# Fitting a minibinder to a YCII-related domain

How does a small helical protein grip a surface that mixes greasy and polar chemistry? This site, on a YCII-related domain-containing protein from Actinomycetes, sets leucines and aromatic rings beside charged side chains and loop backbone. Covering hydrophobic surface generally pays, but burying a polar group costs energy unless it finds a new partner.

Target sequence: MQFALLYYYDPAVAGPTKEELLDWLAFDGAVRKAGAFVHEAGFHSASRARTVRVRDGKPATEQGGATGAPVLAGYYVIDVDTIEAAEGWAARIPTARYGAVEVRPIVQYDA

Starting binder, 79 residues: MKTAKELIKLYAASKSPEDKKEVKEQLREVIREKLKESGDANAVGRFFISQAAEYGVTEAAIEIIDIVLDEIDKWEASQ

Predicted structure:
């Protein structure tokens, strides 16, 4: 089963520490070594986002993300057997300690 | 110009301090460009980690972390 691990942080957090980058390295390496890794993407700051809505046939674009803090900073897609296994991986993402990691099962369709 | 992934690969494959020196300077330049583009040191840090993760927790990966942090420190001091 595939799961998205959506990681969030507070943009007021100061720049990364060596400990945090080592924890990211360990997580990324471990998920790949276990054969659970599918895909990842990190995002630029939400201040660089655009949010687009269409109302009554009229498109409108706003600066920033669709929601406020905490901000979606990126995601992993992993392939594991259960949501509990995915939660175990999510707990190892460093932002789980001061932000959040949202675990979302991915809909699988027949090709 | 080589990508971050290409430079990290070359850095990890380098066998001597002399070979690493040229690659390291190119890597610093790419890090500076990412910091200028992003303005978010956390995002840049995570980006370089994701590019280095194939190599695991190795001496080369740790050295890359130190290079990234050094450039973040310089960039923050210049703000």
């Amino acid at each position: 089963m595939q799961f998205a691990l959506l990681y969030y942080y507070d943009p007021a957090v100061a720049g990364p520490t060596k400990e945090e980058l080592l924890d990211w390295l360990a997580f990324d390496g471990a998920v790949r070594k276990a054969g659970a890794f599918v895909h990842e993407a990190g995002f630029h700051s939400a201040s660089r986002a655009r949010t687009v809505r269409v109302r009554d046939g009229k498109p409108a674009t706003e600066q920033g993300g669709a929601t406020g803090a905490p901000v979606l900073a990126g995601y992993y897609v992993i392939d594991v057997d259960t949501i509990e296994a995915a939660e175990g991986w999510a707990a190892r993402i460093p932002t789980a300690r001061y932000g959040a990691v949202e675990v979302r099962p991915i809909v699988q369709y027949d090709a | 110009m080589k990508t971050a992934k290409e430079l990290i690969k070359l850095y990890a494959a380098s066998k001597s301090p002399e070979d690493k020196k040229e690659v390291k300077e190119q890597l610093r330049e790419v890090i500076r460009e990412k910091l200028k583009e992003s303005g978010d040191a956390n995002a840049v840090g995570r980006f370089f980690i994701s590019q280095a993760a194939e190599y695991g927790v190795t001496e080369a990966a740790i050295e890359i972390i130190d290079i990234v942090l050094d450039e973040i420190d310089k960039w923050e001091a210049s703000q």

All structures here, and all verdicts on whether binding rises, falls or holds, are computed rather than measured. Each step modifies the best design so far. Target residues are identified as such; all others belong to the binder.

## Arg46→Tyr + Ala61→Thr + Ile72→Thr

Arg46 rests against target Tyr7 and Trp24, Ala61 against target Leu25, and Ile72 against target Pro16. What do these replacements mean for binding?

Result: Reduced predicted binding. Tyr46 meets target Tyr9, Pro16, Leu21 and Trp24 and hydrogen-bonds to target Tyr98, but Thr61 only grazes its partner and Thr72 disengages. Lost packing may outweigh the gains, though no replacement can be blamed alone.

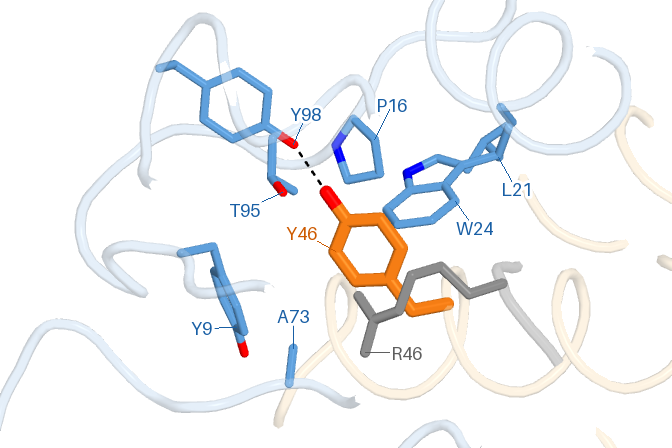
Arg46→Tyr, with the old side chain gray, the new one orange, and target residues including Trp24 and Tyr98 blue. These views use one predicted model apiece and draw its polar contacts as dashes; only those that persist from model to model count as bonds in the text.

## Glu76→Lys

Glu76, in helix 4, just brushes target Gly15. Does reversing its charge strengthen or weaken the complex?

Result: Strengthens it, by prediction, and Lys76 is carried forward. It hydrogen-bonds to the backbone of target Gly15, probably because an amine can donate to a carbonyl where a carboxylate cannot.

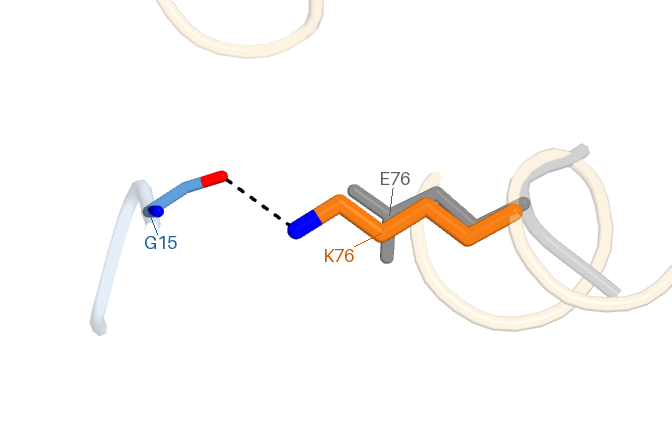
Glu76→Lys beside target Gly15.

## Asp40→Asn

Loop residue Asp40 now makes only glancing contact with target Tyr9 and Ser45. Would you call a neutral amide here a gain or a loss?

Result: Seemingly a loss in predicted binding, so Asp40 stays. Asn40 touches the same residues just as faintly, leaving the decline unexplained.

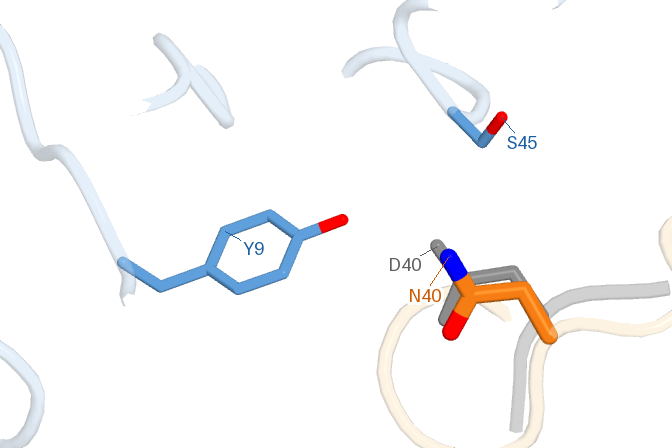
Asp40→Asn near target Tyr9 and Ser45.

## Asp73→Glu

Asp73, in helix 4, has no lasting contact with the target. What follows from lengthening it?

Result: Essentially unaltered predicted binding, and Asp73 remains. Glu73 also finds no partner, so the target presumably notices little difference.

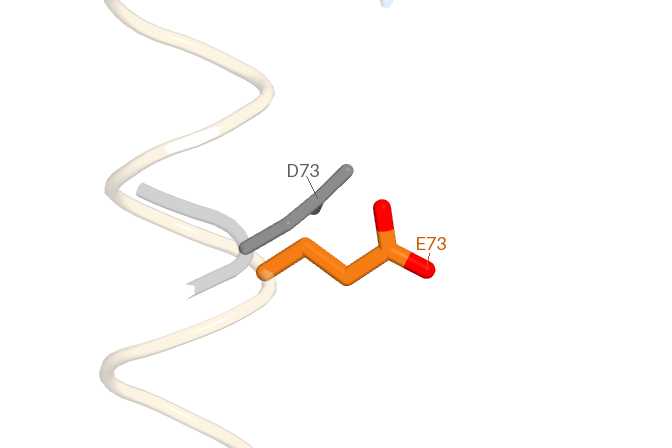
Asp73→Glu, with no target residue close enough to draw.

## Ala41→Phe + Asn42→His + Ile65→Met

In helix 3, Ala41 and Asn42 skim the target around Gly15 and Pro16. In helix 4, Ile65 nestles against target Leu21, Leu22 and Leu25. Do these replacements tighten or loosen the complex?

Result: They are predicted to loosen it greatly and are dropped. The binder cannot be placed reliably on the target, so there are no contacts to interpret.

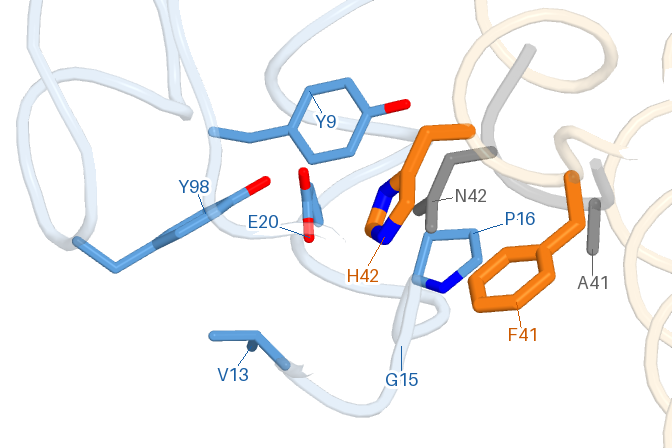
Asn42→His and Ala41→Phe, with target residues including Tyr9, Gly15 and Pro16.

## Ile65→Met

Now only Ile65, facing those target leucines, changes. Is methionine by itself a gain or a loss, in your view?

Result: A predicted loss, though milder than the triple replacement. Met65 keeps only target Leu21, and Ala61 slips off target Leu25. Branched isoleucine likely fits this patch better than a flexible, unbranched chain.

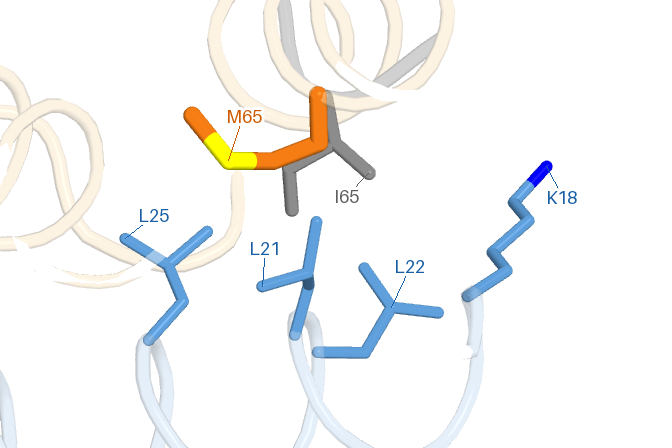
Ile65→Met with target Lys18, Leu21, Leu22 and Leu25.

## Arg46→Leu

Arg46, in helix 3, lies against target Trp24. How would you sum up the effect of a purely hydrophobic replacement?

Result: Reduced computed binding. Leu46 retains that contact and Leu69 adds target Thr17, but Ser50 loses its hydrogen bond to target Glu40. Arginine's polar tip may help organize this region.

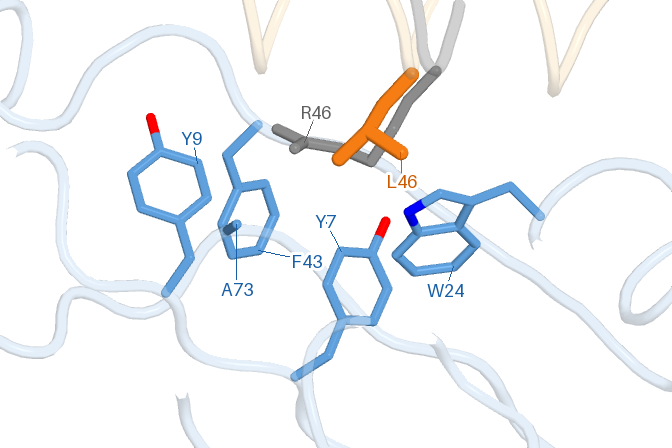
Arg46→Leu among target residues including Tyr7, Tyr9 and Trp24.

## Glu37→Asp

Glu37, in helix 2, has a backbone hydrogen bond with target Arg48. Does a shorter acid strengthen or weaken the complex?

Result: Neither, as modelled, so Glu37 stays. Asp37 only brushes target His44 and Arg48, suggesting that the bond contributes little.

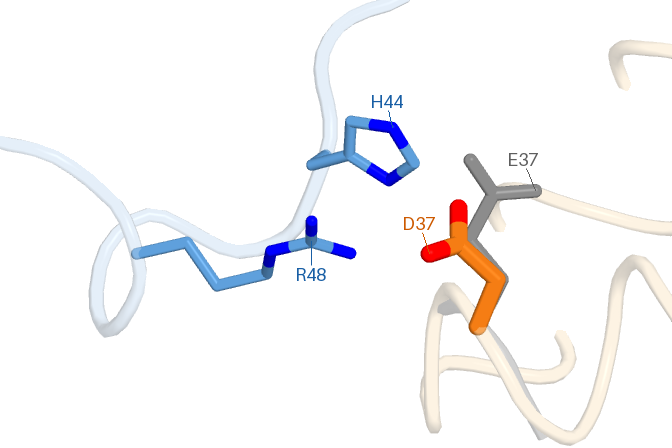
Glu37→Asp near target His44 and Arg48.

## Asn42→Phe + Tyr55→Phe + Leu69→Ala

Asn42 lightly touches target Tyr9, Val13, Gly15, Pro16 and Glu20. Tyr55 has no steady target partner, while Leu69 covers target Pro16, Lys18 and Leu21. Would you expect a gain or a loss?

Result: A predicted gain, and all three are kept. Phe42 settles among target Tyr7, Tyr9, Trp24, Ala73 and Thr95. Phe55 stays off the interface, Ala69 retains only target Lys18, and Lys76 gains a hydrogen bond to the backbone of target Pro16. Filling the aromatic pocket plausibly helps, although this step does not isolate it.

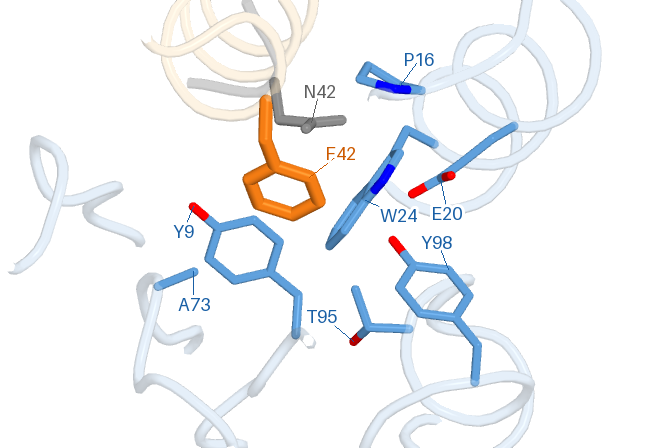
Asn42→Phe with target residues including Tyr9, Trp24, Ala73 and Thr95.

## Arg46→Tyr

Still against target Trp24, Arg46 now hydrogen-bonds to target Tyr7 and Tyr76 and forms a salt bridge with target Glu40. What is the consequence of putting tyrosine here?

Result: Reduced predicted binding. Tyr46 contacts target Tyr7, Trp24 and Ala73, exactly those that Phe42 loses, and hydrogen-bonds to target Tyr98. The rings appear to compete for one pocket, and the salt bridge is gone.

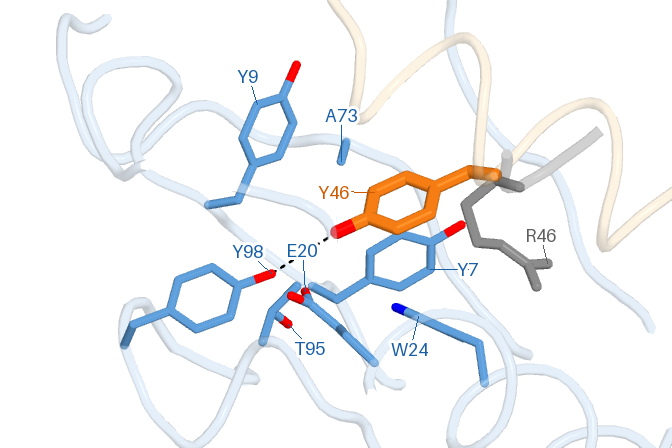
Arg46→Tyr with target residues including Tyr7, Trp24, Ala73 and Tyr98.

## Gly45→Trp + Arg46→Phe + Ile49→Met

Along helix 3, Gly45 grazes target Leu21, Arg46 holds its polar network, and Ile49 presses on target Leu21, Trp24 and Leu25. Does this set strengthen or weaken the complex?

Result: Weakens it sharply, by prediction. Trp45, Phe46 and Met49 all meet target Trp24, while Phe42 shifts toward target Gly15, Pro16 and Tyr98. Crowding and the missing arginine bonds may both contribute.

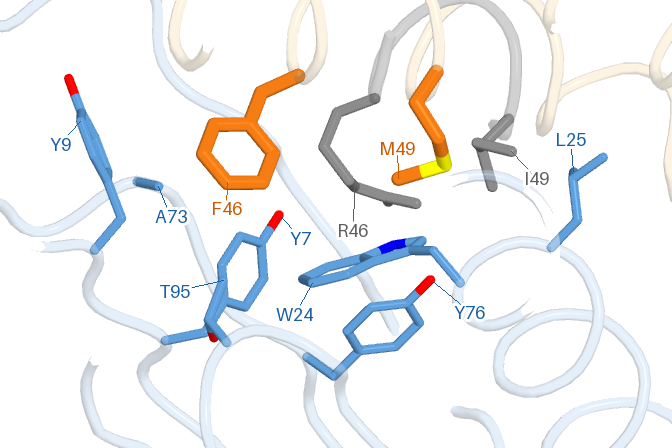
Arg46→Phe and Ile49→Met, with target residues including Tyr7, Trp24 and Leu25.

## Phe42→Gln

Phe42 occupies the pocket lined by target Tyr7, Tyr9, Trp24, Ala73 and Thr95. Is glutamine, to your mind, a gain or a loss?

Result: Seemingly a loss in computed binding. Gln42 touches target Tyr9 and Pro16 and hydrogen-bonds to target Tyr98, but abandons the rest of the pocket. This single replacement supports the value of burying the ring.

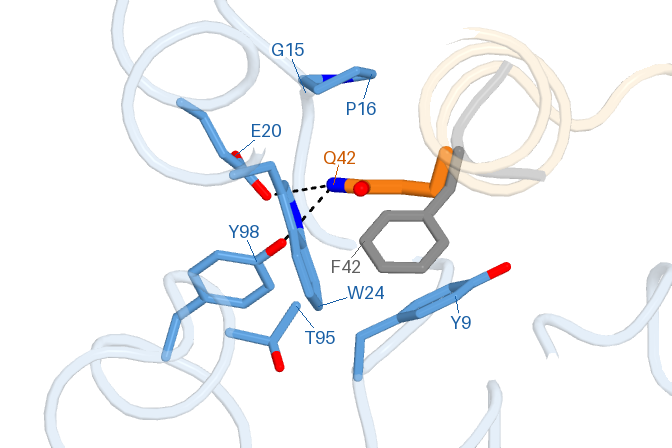
Phe42→Gln with target residues including Tyr9, Pro16 and Tyr98.

## Ser38→Trp + Ala41→Arg + Ala61→Phe

Ser38 scarcely reaches target Arg48, Ala41 skims target Pro16, and Ala61 sits against target Leu25. What does enlarging all three do?

Result: Predicted binding is about unaltered, and none is kept. Trp38 leans on target His44, Arg41 hydrogen-bonds to the backbone of target Gly15, and Phe61 keeps target Leu25. However, Ser50 releases target Glu40, Asp40 target Tyr9, and Ile65 target Leu22, so gains and losses may cancel.

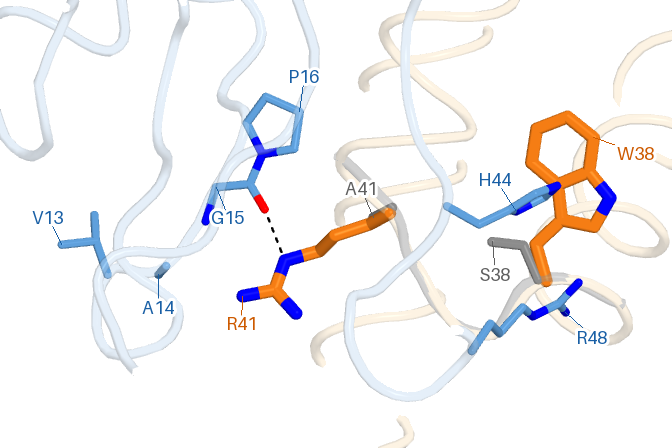
Ala41→Arg and Ser38→Trp, with target residues including Gly15, Pro16 and His44.

## Ser38→Ala + Phe42→Asn + Ala69→Leu

Ser38 brushes target Arg48, Phe42 fills the aromatic pocket, and Ala69 meets target Lys18. Does trimming the first and reverting the others strengthen or weaken the complex?

Result: Weakens it, in the model. Ala38 touches little, and Leu69 recovers broad packing, but Asn42 holds only target Tyr9, and Ser50 and Lys76 lose hydrogen bonds. The restored leucine apparently cannot make up for these losses.

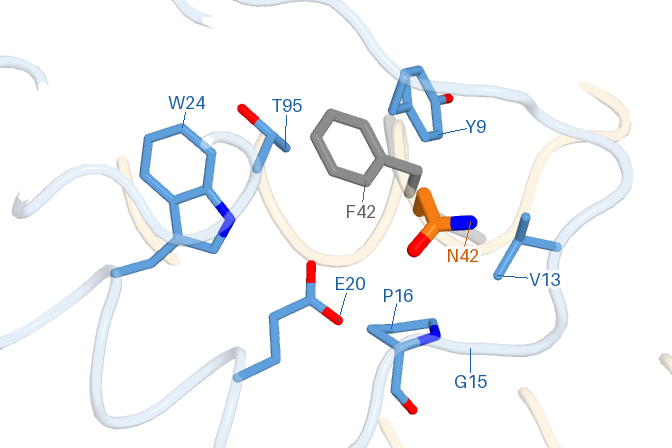
Phe42→Asn with target residues including Tyr9, Pro16 and Trp24.

## Asp40→Leu + Phe42→Ile + Ala43→Gly

Asp40 hydrogen-bonds to target Tyr9 and rests on target Ser45, Phe42 sits in its pocket, and Ala43 grazes target Phe43. Would you judge this trio a gain or a loss?

Result: A large predicted loss, despite new hydrogen bonds from Ser38. Leu40 contacts target Tyr9, His44 and Ser45 without hydrogen bonding, and Ile42 reaches only target Pro16 and Trp24. Poorer pocket filling likely matters, and glycine may also destabilize helix 3.

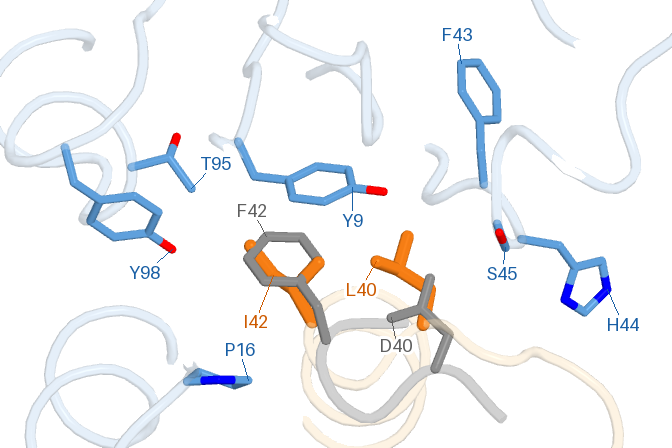
Phe42→Ile and Asp40→Leu, with target residues including Tyr9, Pro16, His44 and Ser45.

## Asp40→Asn alongside Phe42

With Phe42 present, Asp40 hydrogen-bonds to target Tyr9 and lies against target Ser45. What does the amide do in this setting?

Result: Enhanced predicted binding, and Asn40 is carried forward. It hydrogen-bonds to target Tyr9 and Ser45, while Arg46 gains a salt bridge with target Asp28. The same replacement fares worse when this loop is loosely engaged, so the intervening changes may position the amide to reach its partners.

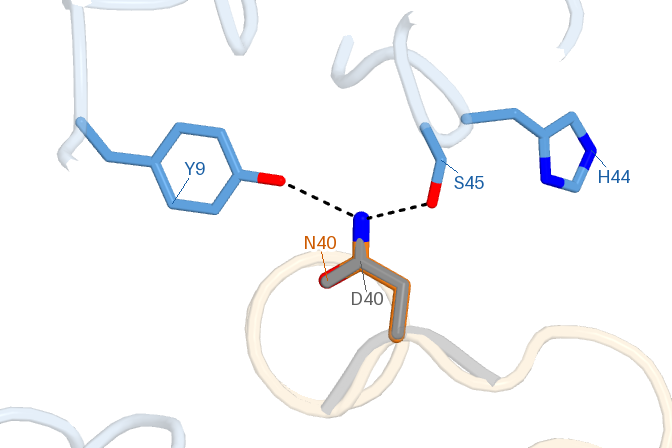
Asp40→Asn beside target Tyr9, His44 and Ser45.

## Ile49→Val + Ala61→Thr + Asp66→Ser

Ile49 contacts target Leu21, Trp24, Leu25 and Asp28, Ala61 meets target Leu25, and Asp66 forms a salt bridge with target Lys18. Do these replacements strengthen or weaken the complex?

Result: They are predicted to strengthen it, and all are kept. Val49 retains target Trp24 and Leu25, while Thr61 and Ser66 merely brush their partners. These sparser contacts do not explain the improvement, and no single replacement can take credit.

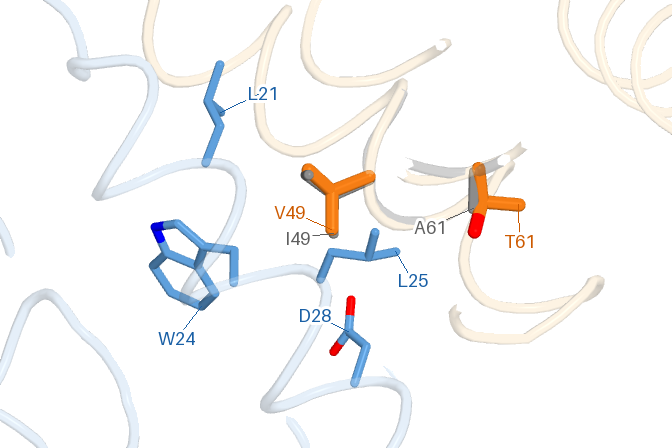
Ile49→Val and Ala61→Thr, with target Leu21, Trp24, Leu25 and Asp28.

## What does this target want from a binder?

The best design overall carries Asp40→Asn + Asn42→Phe + Ile49→Val + Tyr55→Phe + Ala61→Thr + Asp66→Ser + Leu69→Ala + Glu76→Lys. It is predicted to bind far better than the start, with a confidently modelled interface.

Final sequence: MKTAKELIKLYAASKSPEDKKEVKEQLREVIREKLKESGNAFAVGRFFVSQAAEFGVTEATIEIISIVADEIDKWKASQ

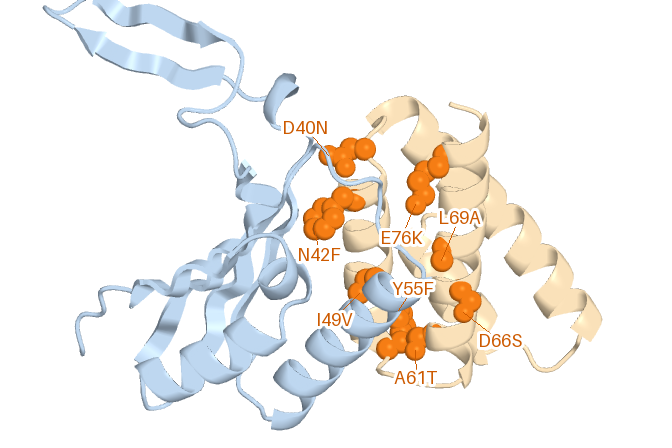
The final complex, with the target pale blue, the binder pale orange, and side chains that differ from the start as orange spheres.

The predictions favor an interface centered on helix 3, with phenylalanine at 42 filling the pocket around target Tyr7, Tyr9 and Trp24. At 46 they favor arginine, which pairs with target Asp28 and Glu40 and hydrogen-bonds to target Tyr7 and Tyr76. Branched hydrophobic side chains, Val49 and Ile65, cover the target helix bearing Leu21, Leu22, Trp24 and Leu25.

Around this core, they favor hydrogen-bonding groups: Ser50 for target Glu40, Lys76 for the backbone of target Gly15, and, in the Phe42 background, Asn40 for target Tyr9 and Ser45. They disfavor leucine or a competing ring at 46, an amide at 42, and methionine at 65. A replacement is best judged alongside its neighbors, since extra contacts alone do not ensure better predicted binding.